Nanobody variants against a Nocardia NIPSNAP protein

Our target was a NIPSNAP protein from the bacterium Nocardia. Its binding site combined a strand near the C-terminus with a neighbouring helical surface.

The target sequence: MTTTVTVIDEIAVPRERVEEWSRRWRSDYLPGAGDRGMRVIRQCRGFTSADTVTLLIQWELPGIYEFYRMRAAAGADDGVSRFWQWTDSLAVARSRRVLEEVR

The starting nanobody, 126 residues long: EVQLVESGGGLVQPGGSLRLSCAASGFTFSDYYMSWVRQAPGKGLEWIGRIDYDGDTLYNPSLKSLVTISRDNSKNTLYLQMNSLRAEDTATYYCARPEIVYYRGKLYLALDKAYWGQGTTVTVSS

Structure prediction before any mutation:
Amino acid sequence: MTTTVTVIDEIAVPRERVEEWSRRWRSDYLPGAGDRGMRVIRQCRGFTSADTVTLLIQWELPGIYEFYRMRAAAGADDGVSRFWQWTDSLAVARSRRVLEEVR
Amino acid sequence: EVQLVESGGGLVQPGGSLRLSCAASGFTFSDYYMSWVRQAPGKGLEWIGRIDYDGDTLYNPSLKSLVTISRDNSKNTLYLQMNSLRAEDTATYYCARPEIVYYRGKLYLALDKAYWGQGTTVTVSS
Repeated sequence: MTTTVTVIDEIAVPRERVEEWSRRWRSDYLPGAGDRGMRVIRQCRGFTSADTVTLLIQWELPGIYEFYRMRAAAGADDGVSRFWQWTDSLAVARSRRVLEEVR
Repeated sequence: EVQLVESGGGLVQPGGSLRLSCAASGFTFSDYYMSWVRQAPGKGLEWIGRIDYDGDTLYNPSLKSLVTISRDNSKNTLYLQMNSLRAEDTATYYCARPEIVYYRGKLYLALDKAYWGQGTTVTVSS
């Protein structure tokens, strides 16, 4: 009995950096995330303030086993840590939630 | 405060069996899902399995035939039985309690906000 795992990334970036961040995310992060089993469900943008845009990316994995395998693979990949370090150099804030529905 | 204390680790020969325990305190143990996770030297965390508050279990498909998770709510204790151990089972074994959160009117296990024990080390060697 497995339920899907939902991963929710929120990345608040300066408005002028949104397109740069999105390009790097698509080129440098997204292919590897897909290889690790993360599937994009939804992407949204919202205003946090006049100067800040929040990017919301919702991912799905088939279950908790796949989530832990993904996390281990990401932790072993220097490219993943470099991407998030770069993100942190320009982001106002970011967070990740990892949710599995209770039955 | 929430505390989880694993025990039962040690040296075991290949093919052997071992039962690990996780003593829980600081919360109503019977209300929570509990998990076992392990980490081999130099590797990432590997999920072993989970047990819900009704005793239903879910296992890592690669380990399903080798492990059994159980709980004794009267003793606030989670167990991991491991059989037919091999060298690749050498790891630090952790018990974990995922947090329960409300999100958009539904309950979720927040896997990013788990409480962890300190771990107990199992070494499988001849």

Numbering ran sequentially along each chain, without an antibody scheme. At the start, the binder's CDR3 loop lay along target R97 to V102, while its framework covered target I64, Y65 and Y68 on the helix. The structures and binding outcomes were all computed predictions, with no experiment behind them. Each step edited the running best, initially the starting nanobody, and was compared with it.

Step 1. Carrying R50H in CDR2, the nanobody was predicted to bind more weakly than the running best. The arginine had formed a salt bridge with target E100, whereas histidine only grazed that residue and target I64. Shorter and mostly uncharged, it was presumably a poor partner for the carboxylate, and R50 stayed.

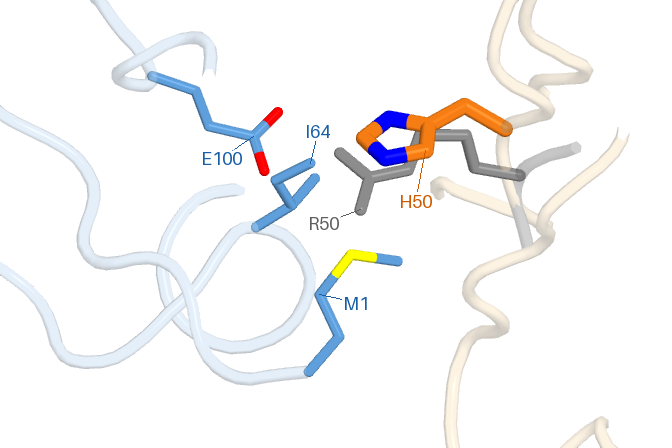
R50H near target M1, I64 and E100, with the old side chain gray, the new one orange and target residues blue. Here and below, any dashes link polar atoms that lie close in one sampled model; only those that persist from model to model count as bonds in the text.

Step 2. After L109R in CDR3, the modelled binder held the target more tightly. Arginine kept the leucine's backbone hydrogen bond with target E100 and its contact with target V102, and added packing and a salt bridge with E100. Binder D112 also gained a salt bridge with target R97. A positive charge seemed to suit this acidic end of the strand, and the edit was carried forward.

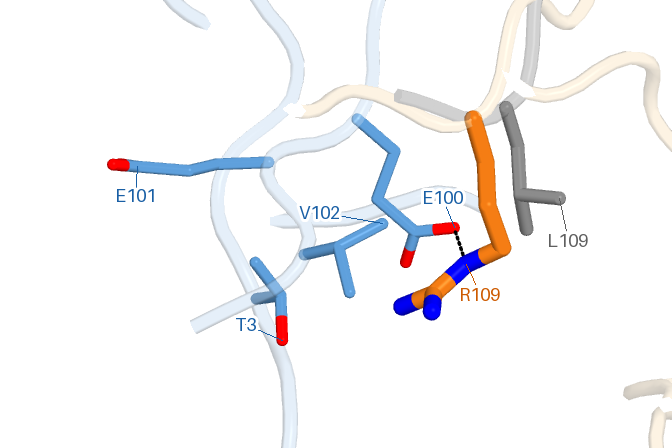
L109R beside target T3, E100, E101 and V102.

Step 3. Here L111Y in CDR3 was examined, and predicted binding was enhanced. Tyrosine gave up the leucine's contact with target V5 but still lay against I64, V98 and E100, its backbone paired with V98. It also made a hydrogen bond to target E100, the likely source of the gain. This became the running best.

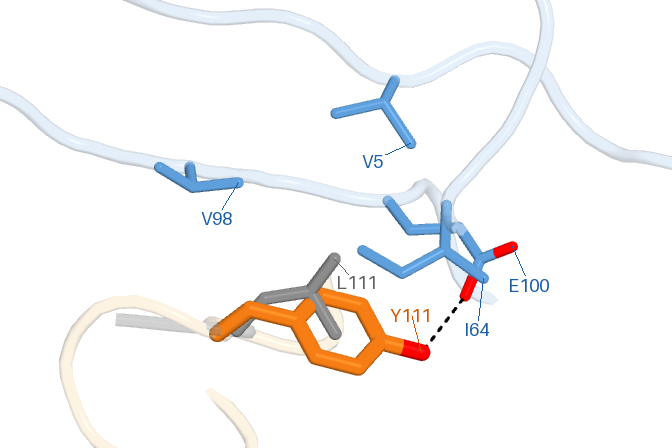
L111Y among target V5, I64, V98 and E100.

Step 4. Carrying Y111L/D112H in CDR3, the binder was expected to be weaker. Leucine lost the hydrogen bond to target E100, and histidine lost the salt bridge with target R97, though it still bonded to the backbone of V98. Target E100 also exchanged its salt bridge with binder R50 for a hydrogen bond from binder Y33. Either edit could have been responsible, and neither was kept.

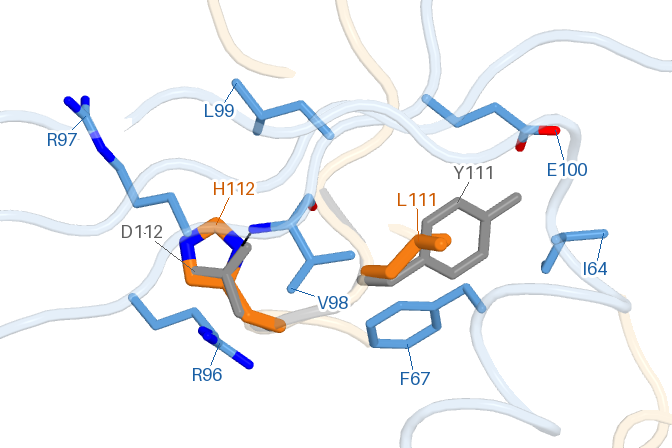
Y111L/D112H with target I64, F67 and R96 through E100.

Step 5. After D112F, the computed hold on the target was far looser. The aspartate had paired with target R97 and hydrogen-bonded to the backbone of V98. Phenylalanine instead rested against target F67, Y68, R71 and V98. That packing apparently could not replace the polar bonds, so D112 remained.

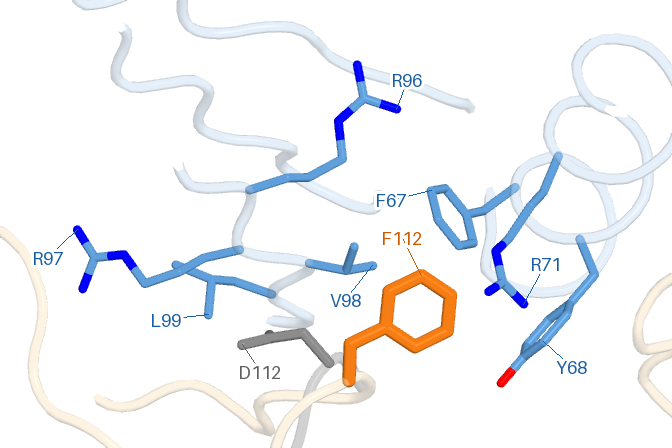
D112F with target F67, Y68, R71, R97 and V98.

Step 6. Here R50L/L107W, spanning CDR2 and CDR3, was examined, and predicted binding was greatly diminished. Leucine at 50 lost the salt bridge with target E100 and found no lasting partner. Tryptophan at 107 preserved the backbone bond with target V102 but not the packing. The lost bridge echoed step 1, although the blame could not be divided. Both edits were dropped.

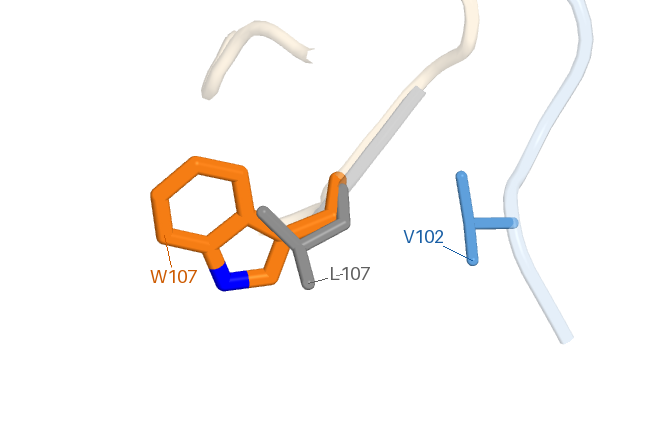
L107W next to target V102.

Step 7. Carrying P98I/E99P near the base of CDR3, the nanobody was predicted to be a stronger binder. Neither position touched the target steadily, before or after, so direct contacts did not explain it. Binder R109 did gain a hydrogen bond to the backbone of target E101, perhaps because moving the proline adjusted the loop. The pair joined the running best.

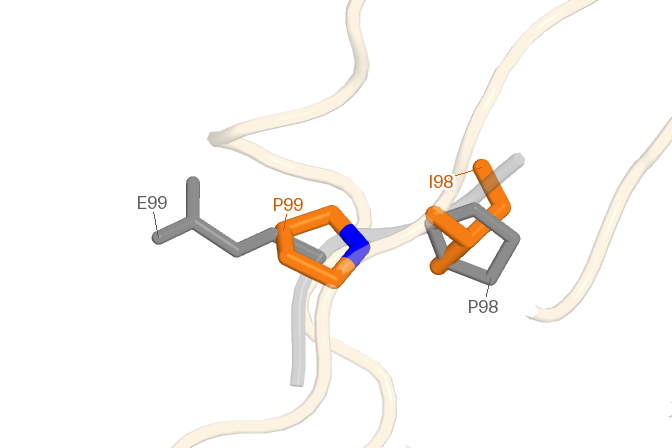
P98I/E99P, with no target residue close enough to be drawn.

Step 8. After D112I, the modelled binder held on far more loosely. Isoleucine kept none of the aspartate's contacts with target R97 and V98. Further along, binder R109 lost its packing and salt bridge with target E100 and its bond to the backbone of target E101. This suggested that the aspartate helped seat more of the loop, and it was retained.

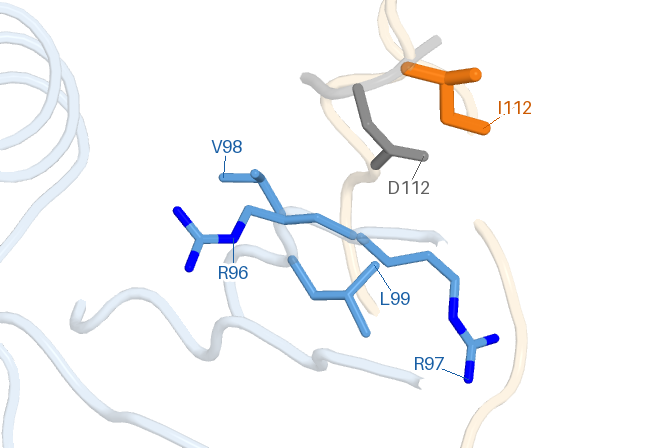
D112I beside target R96, R97, V98 and L99.

Step 9. Here L58N in CDR2 was examined, and predicted binding was essentially unaffected. Leucine had only brushed target T2 and E100, and asparagine only brushed target M1, so there seemed little to lose or gain. The running best stood.

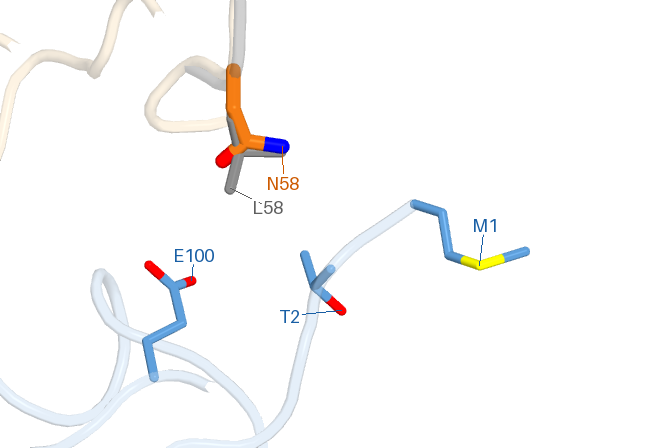
L58N near target M1, T2 and E100.

Step 10. Carrying Y108D in CDR3, the binder was expected to be far weaker. Tyrosine had lain across target L99, E100 and E101. The variant could not be placed reliably, so its contacts were unknown, but trading a broad ring for a negative charge beside glutamates plausibly cost packing and added repulsion. It was set aside.

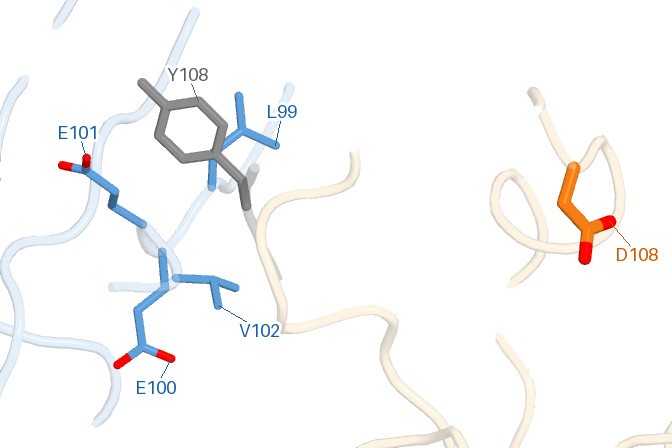
Y108D laid onto the earlier design's pose, with target L99 through V102.

Step 11. After L107G/R109L in CDR3, the computed hold was about as tight as before. Both positions kept their backbone pairing with the strand. Glycine lost the packing against target V102, and leucine lost the salt bridge with target E100 and the bond to E101. Elsewhere, binder I100 met target V102, binder Y103 left target L99, and binder R104 no longer sat near the like charge of target R42. Some of these shifts may have offset losing the arginine that helped in step 2. The pair was not adopted.

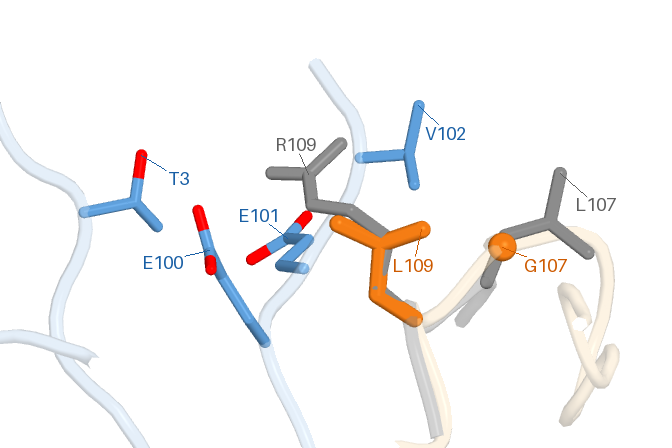
L107G/R109L with target T3, E100, E101 and V102.

Step 12. Here L58S was examined, and modelled binding was largely unchanged. Serine had no persistent contact, but the leucine's light touch on target T2 and E100 had probably been worth little. L58 stayed.

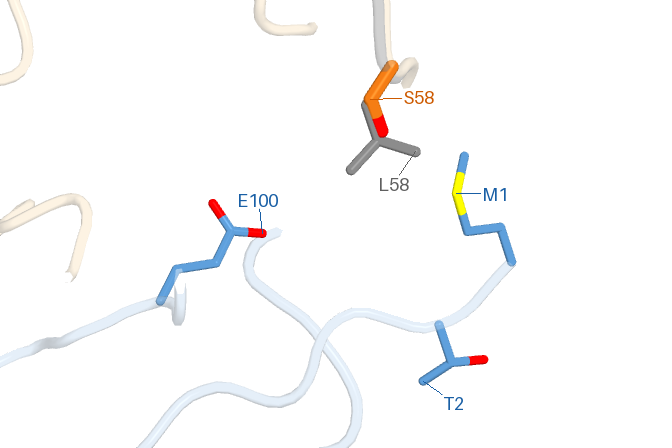
L58S near target M1, T2 and E100.

Step 13. Carrying K106N in CDR3, the nanobody was predicted to bind much like the running best. The lysine's salt bridge with target E101 gave way to a glancing contact. That bridge was apparently dispensable, as charge pairs exposed to water often are. The edit was not kept.

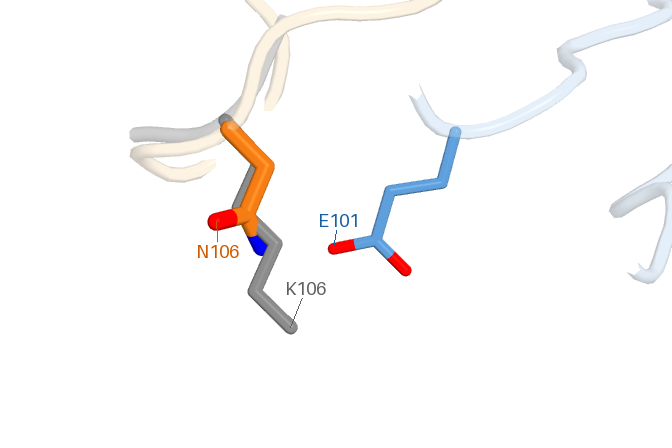
K106N beside target E101.

Step 14. After L58N/V101E, in CDR2 and CDR3, the binder was expected to hold on about as tightly. Asparagine now hydrogen-bonded to the backbone of target M1. Binder V101 had skimmed target R97 and L99, and the glutamate replacing it formed a salt bridge with R97. Perhaps the new bonds only repaid the cost of shedding water. Neither edit went forward.

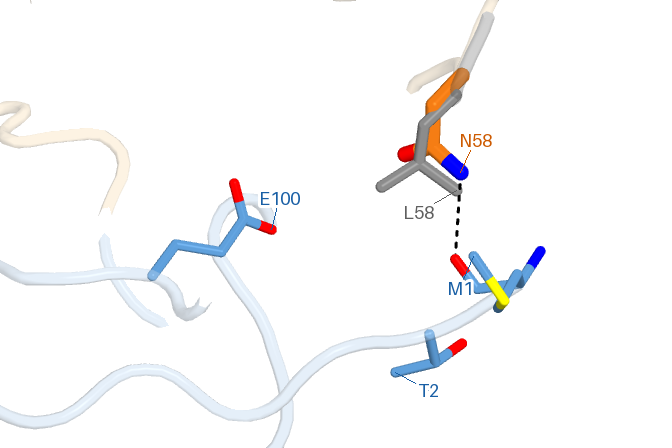
L58N with target M1, T2 and E100.

Step 15. Here A110I/Y111R in CDR3 was examined, and predicted binding fell sharply. Alanine had sat lightly against target R97 to L99, while tyrosine had covered target I64 and V98 and bonded to E100. No dependable arrangement emerged for the variant. Crowding at 110 or a charge against nonpolar surface at 111 were possible causes, and the pair was discarded.

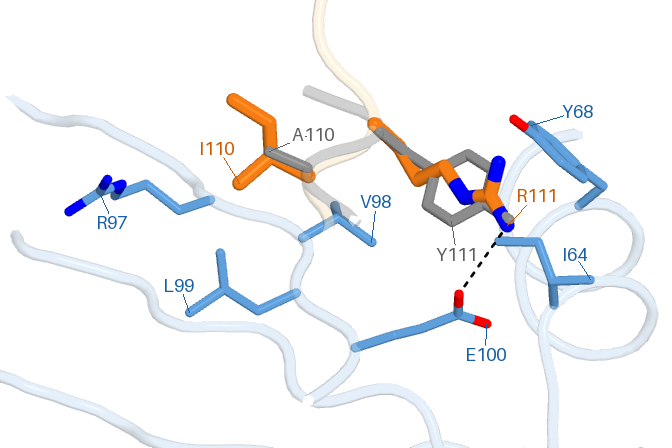
A110I/Y111R with target I64, Y68 and R97 through E100.

Step 16. Carrying L58H/Y108K, the binder was predicted to be about as strong as the running best. Histidine made no lasting contact. Lysine lay along target L99, E100 and E101 as tyrosine had, and formed a salt bridge with E101. Meanwhile binder K106 lost its own bridge to that residue, and binder L107 lost its backbone bond with target V102. Gains and losses may have cancelled, and the running best stood.

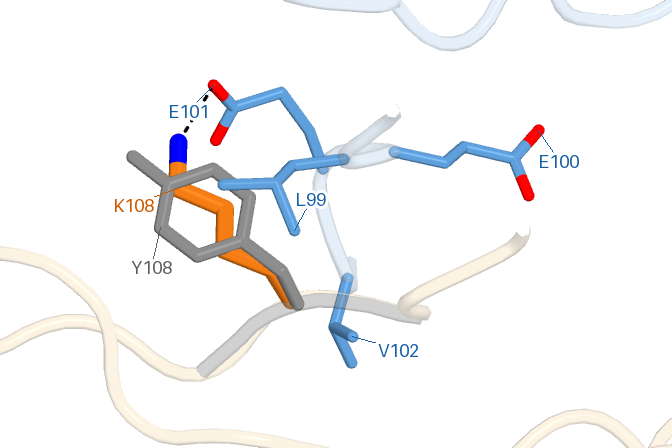
Y108K beside target L99, E100, E101 and V102.

Step 17. After Y111F/K113S in CDR3, the modelled hold was looser. Phenylalanine preserved the ring's packing and the backbone pairing but lacked the hydroxyl that bonded to target E100. Position 113 only grazed target R97 with either side chain. The hydroxyl was the likelier explanation, in line with step 3, though it was not isolated. Both edits were dropped.

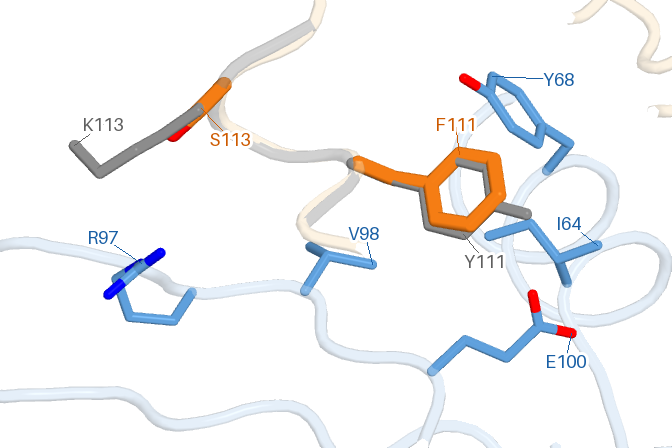
Y111F/K113S with target I64, Y68, R97, V98 and E100.

Step 18. Here Y103L in CDR3 was examined, and computed binding was about the same. Leucine kept the contact with target L99 and lost the one with target I8, so a smaller nonpolar side chain seemed sufficient. Y103 remained.

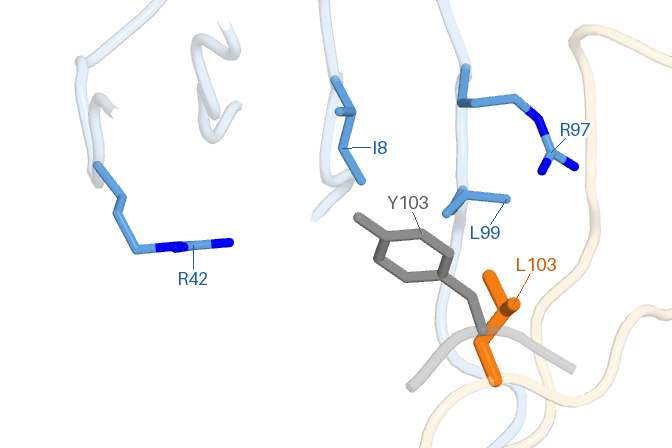
Y103L among target I8, R42, R97 and L99.

The best design overall was therefore the one from step 7, carrying P98I/E99P/L109R/L111Y. It was predicted to bind far better than the start, and its interface was modelled with confidence.

Its sequence: EVQLVESGGGLVQPGGSLRLSCAASGFTFSDYYMSWVRQAPGKGLEWIGRIDYDGDTLYNPSLKSLVTISRDNSKNTLYLQMNSLRAEDTATYYCARIPIVYYRGKLYRAYDKAYWGQGTTVTVSS

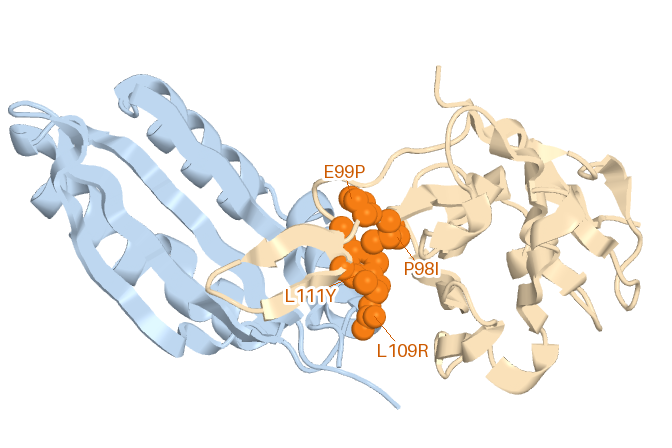
The whole final complex, with the target pale blue, the binder pale orange and the side chains of P98I/E99P/L109R/L111Y as orange spheres.

So what did this target want from a binder? The predictions favored a CDR3 paired with the target strand through the backbones of binder positions 107, 109 and 111. Around target E100, they favored arginine at binder 50 and tyrosine at 111, along with arginine at 109, although leucine there did as well when accompanied by L107G. At binder 112 they favored aspartate, facing target R97 and the backbone of V98. Position 108 appeared to need a side chain long enough to lie along the strand, such as tyrosine or lysine, and binder I98 and P99 helped as a pair. Framework V37, L45, W47, N60 and P61 covered the target helix but were never varied.

The predictions tolerated the changes tried at binder 58, 101, 103 and 106, without rewarding them. They argued against a hydrophobic residue at 112, an acidic one at 108, and the A110I/Y111R combination, and they disfavored every variant that removed the charge at 50 or the tyrosine at 111.